# Mutating a nanobody against a bacterial toxin

The target, a bacterial toxin: MPEILIRPRAREDLKAIWRYTLRQWGERQADLYLQQLDHGIRSLADFPELGVPCDQIRAGYRKLHVNRHLIFYRRDDSRVEIVRVLHQAMDIESHL

The starting nanobody (VHH), numbered sequentially like the target: QVQLQESGGGLVEAGGSLRLSCLGSGLLSDFLALGWFRQAPGKEREFVASILSIGDTTNYADSVKGRFTISRDNAKNTVYLQMSSLKPEDTAVYYCAGPRQGRPTVWGQGTQVTVSS

Predicted structure:
Amino acid sequence: MPEILIRPRAREDLKAIWRYTLRQWGERQADLYLQQLDHGIRSLADFPELGVPCDQIRAGYRKLHVNRHLIFYRRDDSRVEIVRVLHQAMDIESHL
Amino acid sequence: QVQLQESGGGLVEAGGSLRLSCLGSGLLSDFLALGWFRQAPGKEREFVASILSIGDTTNYADSVKGRFTISRDNAKNTVYLQMSSLKPEDTAVYYCAGPRQGRPTVWGQGTQVTVSS
């Protein structure tokens, strides 16, 4: 079974998204939003090629767009490493 | 065993359009996501587009963004790739593929798209 490793910084990204969504739209919407992000991450565990290569930003990186966020990750033989989860409107290069 | 079957490929002049279909022998809603990939002769297979089963969020390679649209019709158990403004460099065998939780990724057999100048 492929392993998923979520970097500490990506974990903090997810927490911040949940807190923001909770404040804006309440617990139900925050949970649904994080469920979509989790679904995307699980899809990558089983099929890492689903994301878009973004070697121009960082060699070996790929990204997956989920709702209004981008999941940045890299992969090796048996694991997927979630590097960051950034809002689609951010200047990606300055935040990686 | 679940199988994916692509259709809709063919020969088209540059600037033209084609719609590819990906039909599953089992429910496509059982897939976590489905994607389109392509491989030109002598090149590595590359990502084209994907769609997640929850939320229907889509992703596109930069080379096709704005020209290609992936969509899902659960009632017809089909995922589509609508291709427009086709270029000779889009010539390839196009595959659909997707993961199912806890099961091997399923790949289709491919459909040839040839774009003449």
């Amino acid at each position: 079974m492929p392993e998923i490793l979520i970097r500490p910084r990506a974990r903090e990204d997810l927490k911040a998204i949940w807190r923001y969504t909770l404040r804006q739209w309440g617990e139900r919407q925050a949970d649904l939003y994080l469920q979509q992000l989790d679904h995307g991450i699980r899809s990558l565990a089983d099929f890492p090629e689903l994301g878009v290569p973004c070697d121009q930003i960082r060699a070996g990186y790929r990204k997956l767009h989920v709702n209004r966020h981008l999941i940045f990750y890299r992969r090796d033989d048996s694991r997927v490493e979630i590097v960051r989860v950034l809002h689609q409107a951010m200047d990606i290069e300055s935040h990686l | 065993q679940v199988q994916l079957q692509e259709s809709g490929g063919g020969l088209v002049e540059a600037g033209g359009s084609l719609r590819l279909s990906c039909l599953g022998s089992g429910l496509l809603s059982d897939f976590l996501a489905l994607g389109w990939f392509r491989q030109a002769p002598g090149k590595e297979r590359e990502f084209v587009a994907s769609i997640l089963s929850i939320g229907d969020t889509t992703n596109y390679a930069d080379s096709v963004k704005g020209r290609f649209t992936i969509s899902r019709d659960n009632a017809k158990n089909t995922v589509y790739l609508q291709m427009s403004s086709l270029k000779p460099e889009d010539t390839a065998v196009y595959y659909c593929a997707g993961p199912r939780q806890g099961r091997p990724t399923v790949w289709g057999q491919g459909t040839q798209v040839t774009v003449s100048s």

All structures and binding changes here came from computational prediction, and none was observed experimentally.

## CDR2 and CDR3 near target Phe47 and Leu50

The first candidate tried Ser50 to Asp, and predicted binding held about steady. Ser50, in CDR2, had hydrogen-bonded to the backbone of target Leu50. With Asp the nanobody adopted a different pose, in which this residue lay against target Phe47, so the tie did not show that the two side chains did the same job. The starting design remained the template, the best design so far and the base for the next candidate.

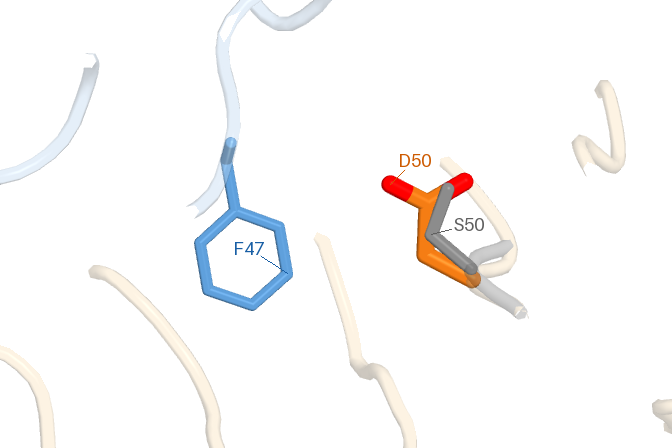
Ser50 to Asp near target Phe47, with the old binder overlaid on the new pose; close-ups show old side chains in gray, new ones in orange and target residues in blue. In every panel, a dashed line is a polar contact in that particular model; some don't hold up in repeat predictions, and the text doesn't count them.

Gly98 to Leu with Gly102 to Ser seemed to hurt predicted binding badly. These CDR3 glycines had only grazed target Phe47 and Asp46, respectively, and the candidate had no reliable pose. Glycine allows backbone shapes that other residues resist, so the loop may have needed one or both.

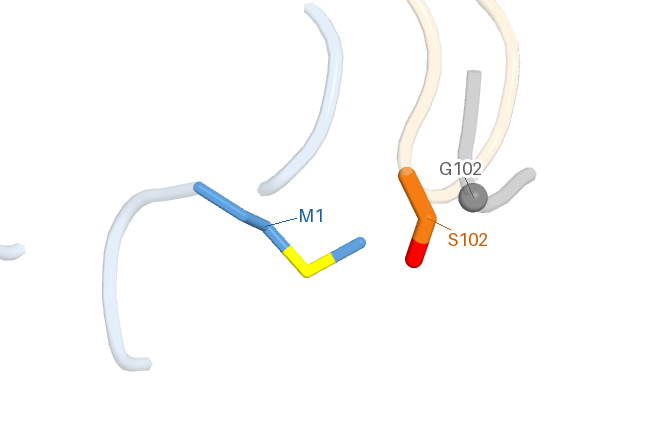
Gly102 to Ser, with target Met1.

The Gly35 to Ser variant showed poorer predicted binding. This CDR1 position went from brushing target Leu50 to brushing both Leu50 and Phe47. Elsewhere, binder Arg45 gained a salt bridge to target Glu49, but binder Ser50 and Thr105 lost hydrogen bonds to the target backbone, and binder Pro99 left target Leu50. Even a small side chain here apparently disturbed its neighbors.

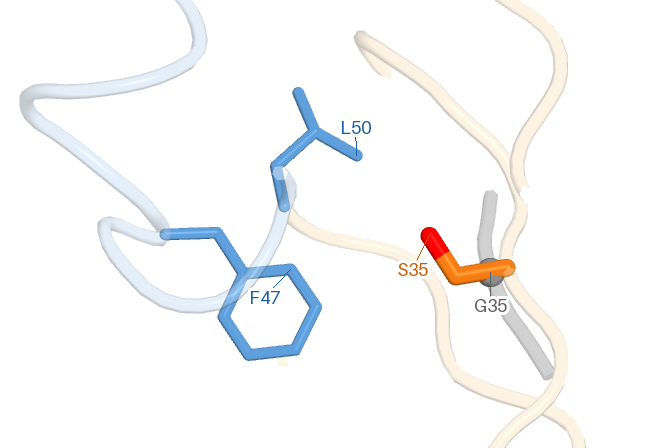
Gly35 to Ser, with target Phe47 and Leu50.

## CDR1 and CDR2 along the target's His39 helix

Versus the template, Leu34 to Asn with Ser53 to Asp was predicted to bind worse. Asp53 kept the serine's hydrogen bond to target His39 and added packing against it, while binder position 34 still made only glancing contact with target Leu50. These contacts did not explain the decline.

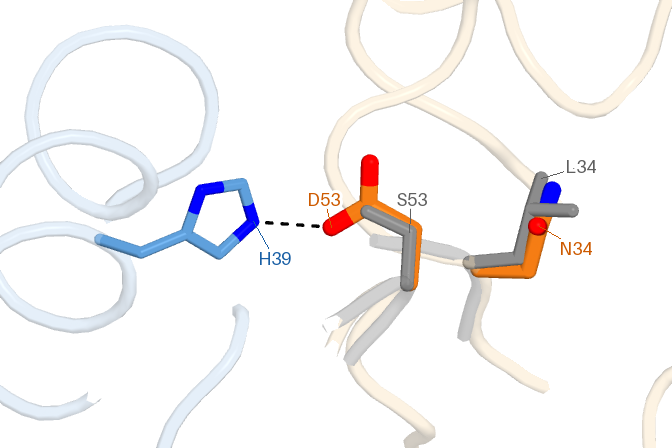
Ser53 to Asp and Leu34 to Asn, with target His39.

The next candidate tried Ile54 to Thr with Gly98 to Asn, and modelled binding dropped sharply. Ile54, in CDR2, had rested on target Gln36 and His39, but no dependable pose emerged after the change. Threonine offers less nonpolar surface than isoleucine, though this was also the second collapse involving Gly98, and neither mutation could be blamed alone.

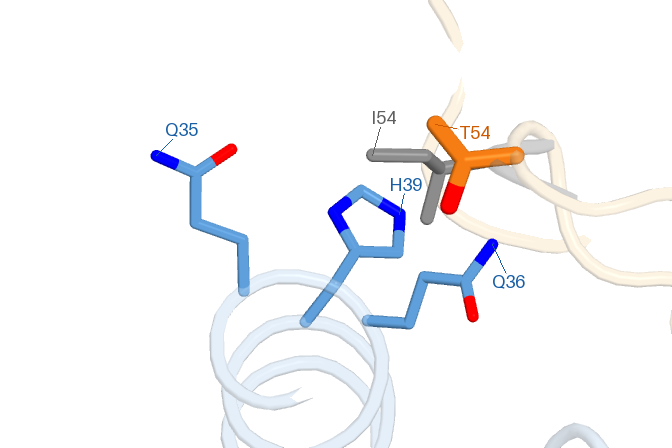
Ile54 to Thr, with target Gln35, Gln36 and His39.

Leu52 to Phe seemed to do serious harm to predicted binding. In CDR2, Leu52 had packed against Leu64 and Val66 on a target strand, and phenylalanine left the complex without a credible pose. Both residues are hydrophobic, so shape was the likelier problem: a rigid ring may not have fitted where a branched chain did.

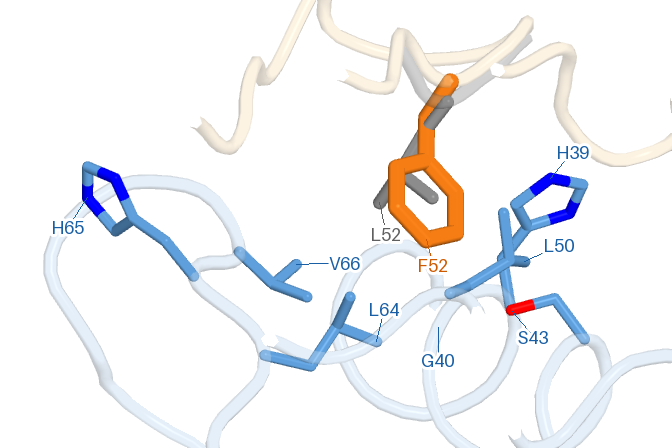
Leu52 to Phe, with target residues including His39, Leu64 and Val66.

The Leu34 to Pro variant showed weaker computed binding. The faint contact with target Leu50 disappeared, and so did the hydrogen bonds from binder Ser50 and Ser53, although some new packing formed. Position 34 typically faces a nanobody's core, so leucine probably mattered by supporting the binding surface from beneath.

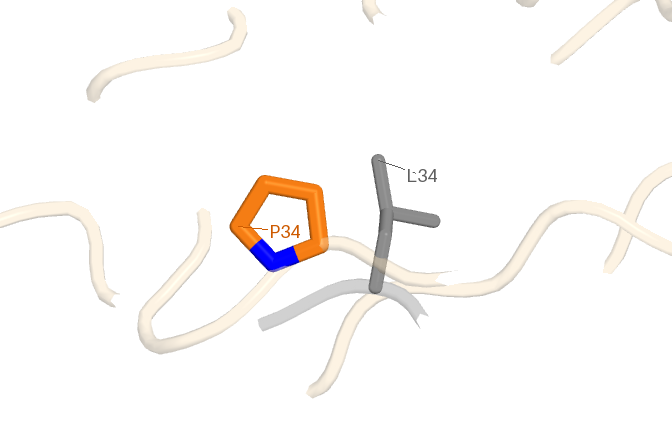
Leu34 to Pro, with no target residue close enough to be drawn.

## CDR1 and CDR3 around target Asp46

Compared with the template, Thr58 to Ser with Pro99 to Ala was predicted to bind about equally well. Binder position 58 barely reached target His65 either way. Ala99 kept proline's packing on target Asp46 and Phe47 but lost Leu50, while the backbone of binder Gly102 gained a hydrogen bond to target Asp46. The proline ring thus looked dispensable, but the template stayed as it was.

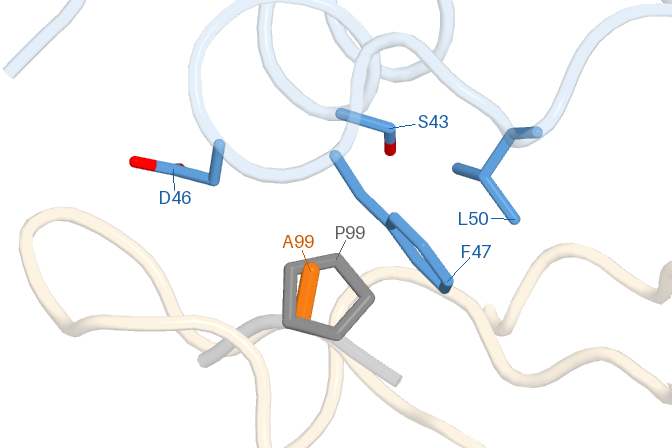
Pro99 to Ala, with target Ser43, Asp46, Phe47 and Leu50.

Another candidate tried Leu32 to Pro, and binding was essentially level in the model. Proline retained this CDR1 position's backbone hydrogen bond and packing with target His39, giving up only target Ser43. That suggested the leucine side chain had added little. The mutation was not kept.

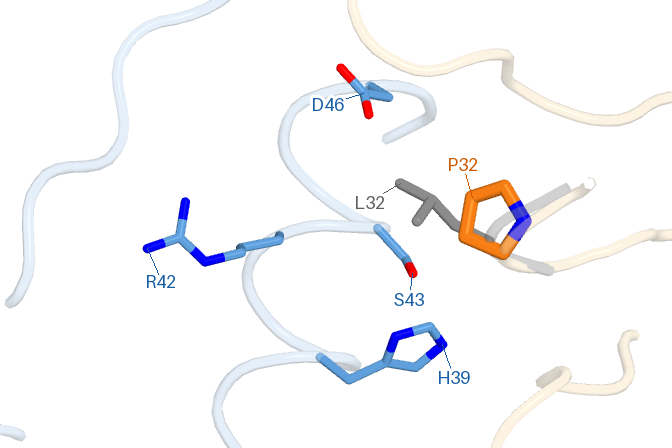
Leu32 to Pro, with target His39, Arg42, Ser43 and Asp46.

Leu32 to Lys seemed to help predicted binding. Lysine also kept both interactions with target His39 and lost Ser43. Around it, binder Phe47, Ser50 and Leu52 gained packing on target Gly51, Leu50 and His39, respectively, while binder Leu52 left target Val66 and binder Thr57 lost its hold on target His65 and Asn67. A positive charge near target Asp46 may have been favorable, although no salt bridge appeared in this candidate. It became the template.

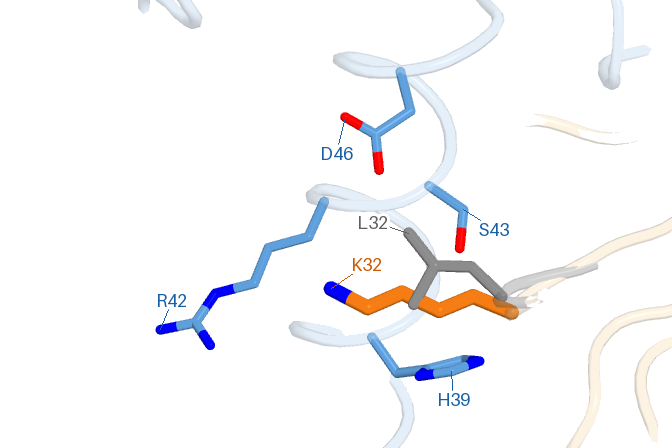
Leu32 to Lys, with target His39, Arg42, Ser43 and Asp46.

The variant combining Pro99 to Val and Thr105 to Ile showed better predicted binding. Val99 packed on target Asp46 and Phe47, dropping proline's contact with Leu50, and Ile105 lay against target Phe47 as threonine had. Binder Lys32 now formed a salt bridge with target Asp46. Branched nonpolar side chains plausibly suited the aromatic ring, but their separate contributions were unknown. Both were carried into the template.

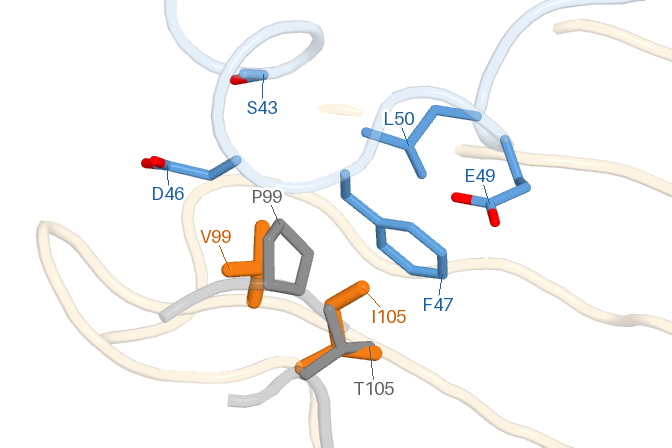
Pro99 to Val and Thr105 to Ile, with target Ser43, Asp46, Phe47, Glu49 and Leu50.

## The CDR2 turn and the CDR3 loop

Against this template, Gly55 to Leu with Asp56 to Tyr was predicted to bind worse. Leu55 packed on target Gln36 and Asn67, which glycine had only skimmed. However, Asp56 had held target Asn67 through backbone hydrogen bonds and packing, whereas Tyr56 made no lasting contact. Binder Lys32 also lost its hydrogen bond to target His39. Two large residues may have distorted the turn.

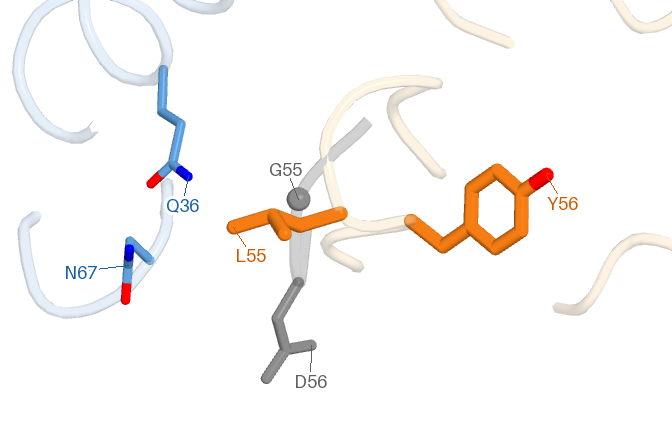
Gly55 to Leu and Asp56 to Tyr near target Gln36 and Asn67, with the old binder overlaid on the new pose.

The following candidate tried Ile54 to Leu with Gly102 to Tyr, and predicted binding fell. Leu54 added target Gln35 to its existing partners, Gln36 and His39. Tyr102, where glycine had made no stable contact, reached target Met1 and hydrogen-bonded through its backbone to target Asp46. Meanwhile, the binder's framework Phe47 came off target Gly51 and Pro53, and binder Leu52 came off target His39. Gains at the edges may have cost some central packing.

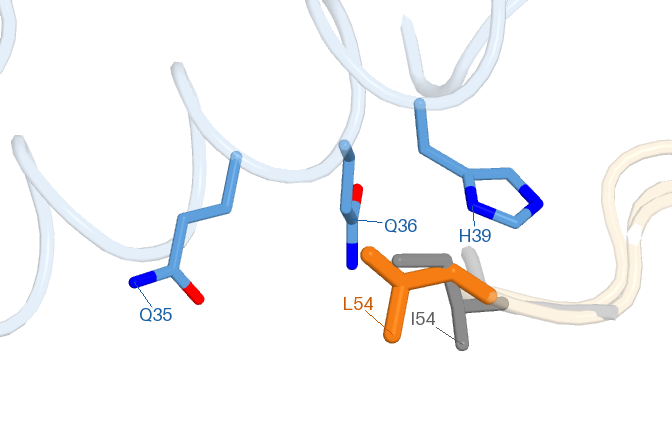
Ile54 to Leu, with target Gln35, Gln36 and His39.

Asp56 to Gly with Val99 to Trp seemed to hurt a great deal in the prediction. Gly56 lost the contacts with target Asn67. Trp99 kept valine's partners, spread onto target Arg42 and Ser43, and hydrogen-bonded to target Asp46, but the salt bridge from binder Lys32 to that aspartate vanished. The large ring may have crowded out the lysine, though a looser CDR2 turn could also have contributed.

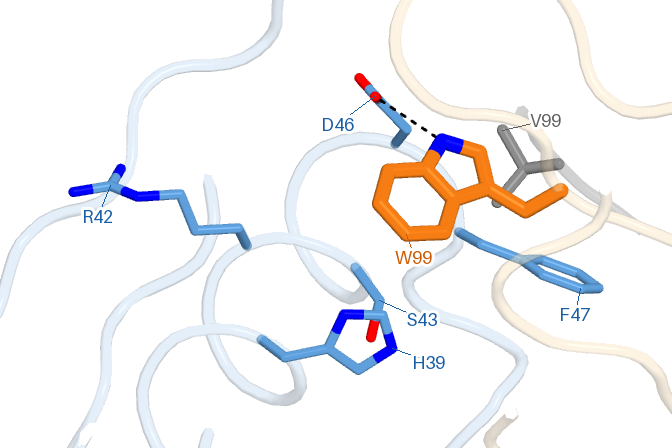
Val99 to Trp, with target His39, Arg42, Ser43, Asp46 and Phe47.

## CDR2 against the target's Leu64 strand

The variant with Leu34 to His and Leu52 to Tyr showed much poorer modelled binding. His34, like leucine, hardly met target Leu50. Tyr52 kept target Leu64 but exchanged His39 for Ser43 and Leu50. Hydrogen bonds from binder Lys32 and Ser53 to target His39 were lost, along with a backbone bond from binder Asp56 to target Asn67. This fitted the earlier sign that a ring was awkward at position 52, although His34 could have shared the blame.

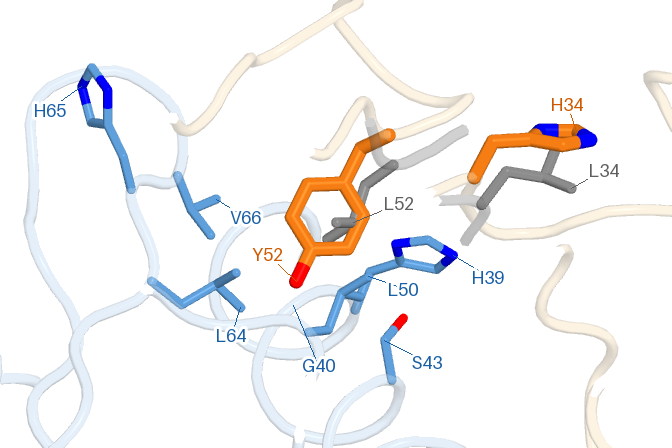
Leu52 to Tyr and Leu34 to His, with target residues including His39, Ser43, Leu50 and Leu64.

Versus the template, Asp56 to Asn with Thr57 to Ser was predicted to bind better. Asn56 only brushed target His65 and Asn67, giving up the hydrogen bonds that Asp56 had made. Ser57 kept threonine's packing on target Val66 and added a hydrogen bond to the backbone of target His65, while binder Gly55 made a backbone-to-backbone bond with target Asn67. The turn appeared to have settled differently against the strand, though neither mutation was tested alone. The pair entered the template.

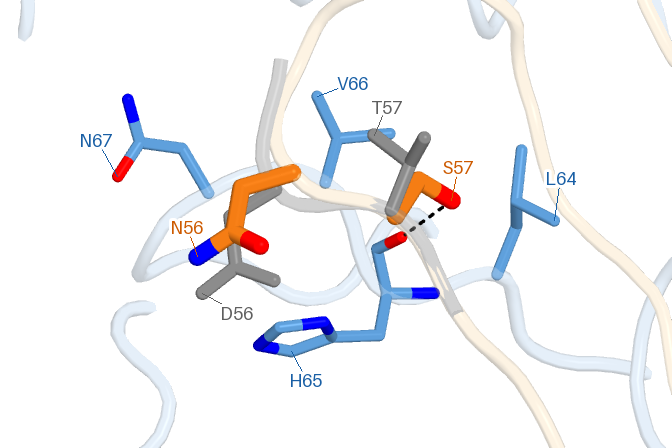
Asp56 to Asn and Thr57 to Ser, with target Leu64, His65, Val66 and Asn67.

A further candidate tried Leu52 to Pro, and computed binding dropped steeply. Leucine had spanned target His39 and Leu64, whereas proline made no consistent contact, and binder Ile54 also slipped off target Gln36. Proline is short and constrains the backbone. Together with the aromatic substitutions, this suggested a site closely matched to leucine's size and shape.

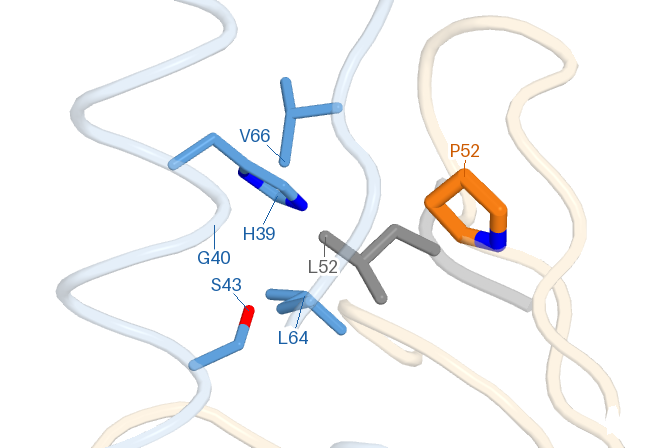
Leu52 to Pro, with target His39, Gly40, Ser43, Leu64 and Val66.

Ile54 to Leu with Asn59 to Leu seemed to damage predicted binding severely. Asn59 had packed on target Val52, Leu64 and His65 and hydrogen-bonded to the His65 backbone, which a leucine side chain cannot do. The pose shifted, leaving Leu59 with only glancing contacts and Leu54 just grazing target His39. Leu54 had kept its packing in an earlier candidate, so losing the asparagine was the likelier cause of the shift.

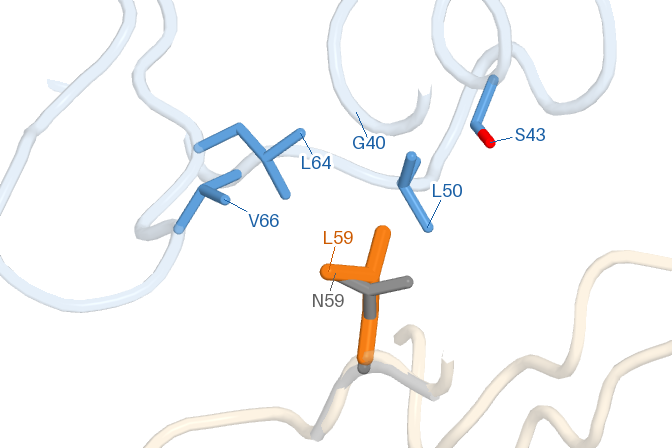
Asn59 to Leu near target Gly40, Ser43, Leu50, Leu64 and Val66, with the old binder overlaid on the new pose.

## The whole interface

The best design carried Leu32 to Lys, Asp56 to Asn, Thr57 to Ser, Pro99 to Val and Thr105 to Ile. It was predicted to bind far better than the starting nanobody, with a confidently modelled interface.

Its sequence: QVQLQESGGGLVEAGGSLRLSCLGSGLLSDFKALGWFRQAPGKEREFVASILSIGNSTNYADSVKGRFTISRDNAKNTVYLQMSSLKPEDTAVYYCAGVRQGRPIVWGQGTQVTVSS

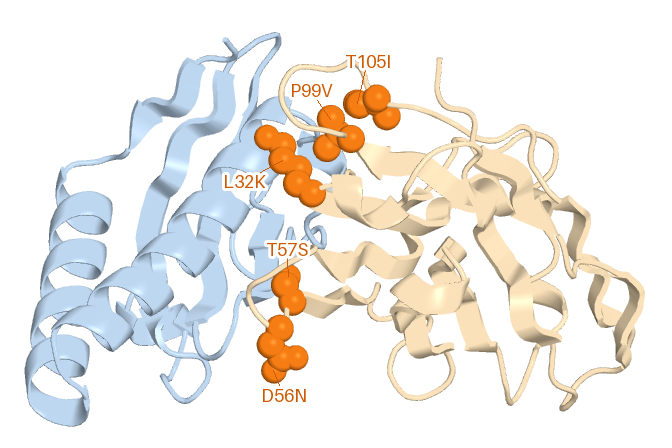
The final complex, with the target in pale blue, the binder in pale orange and side chains that differ from the start as orange spheres.

The predictions favored nonpolar cover for target Phe47, supplied by binder Phe37, Ala97, Val99, Ile105 and Trp107. Binder Ala33, Phe47 and Ser50 continued that surface over target Leu50, with the serine also hydrogen-bonding to its backbone.

Along the target helix, they favored lysine at binder position 32, touching His39 and pairing with Asp46, supported by a hydrogen bond from binder Ser53 and packing from binder Ile54. Binder Leu52 bridged that helix and target Leu64. Along the target strand, they favored small polar residues, binder Ser57 and Asn59, that could hydrogen-bond to the His65 backbone.

The clearest things to avoid were an aromatic ring or proline at binder position 52, proline at 34 and even a small side chain at 35. With less certainty, because the mutations came in pairs, the predictions also argued against replacing binder Gly98 or Asn59 and against adding bulk at 55, 56, 99 or 102. Those larger side chains often made new contacts, but the predictions favored designs that preserved the existing fit.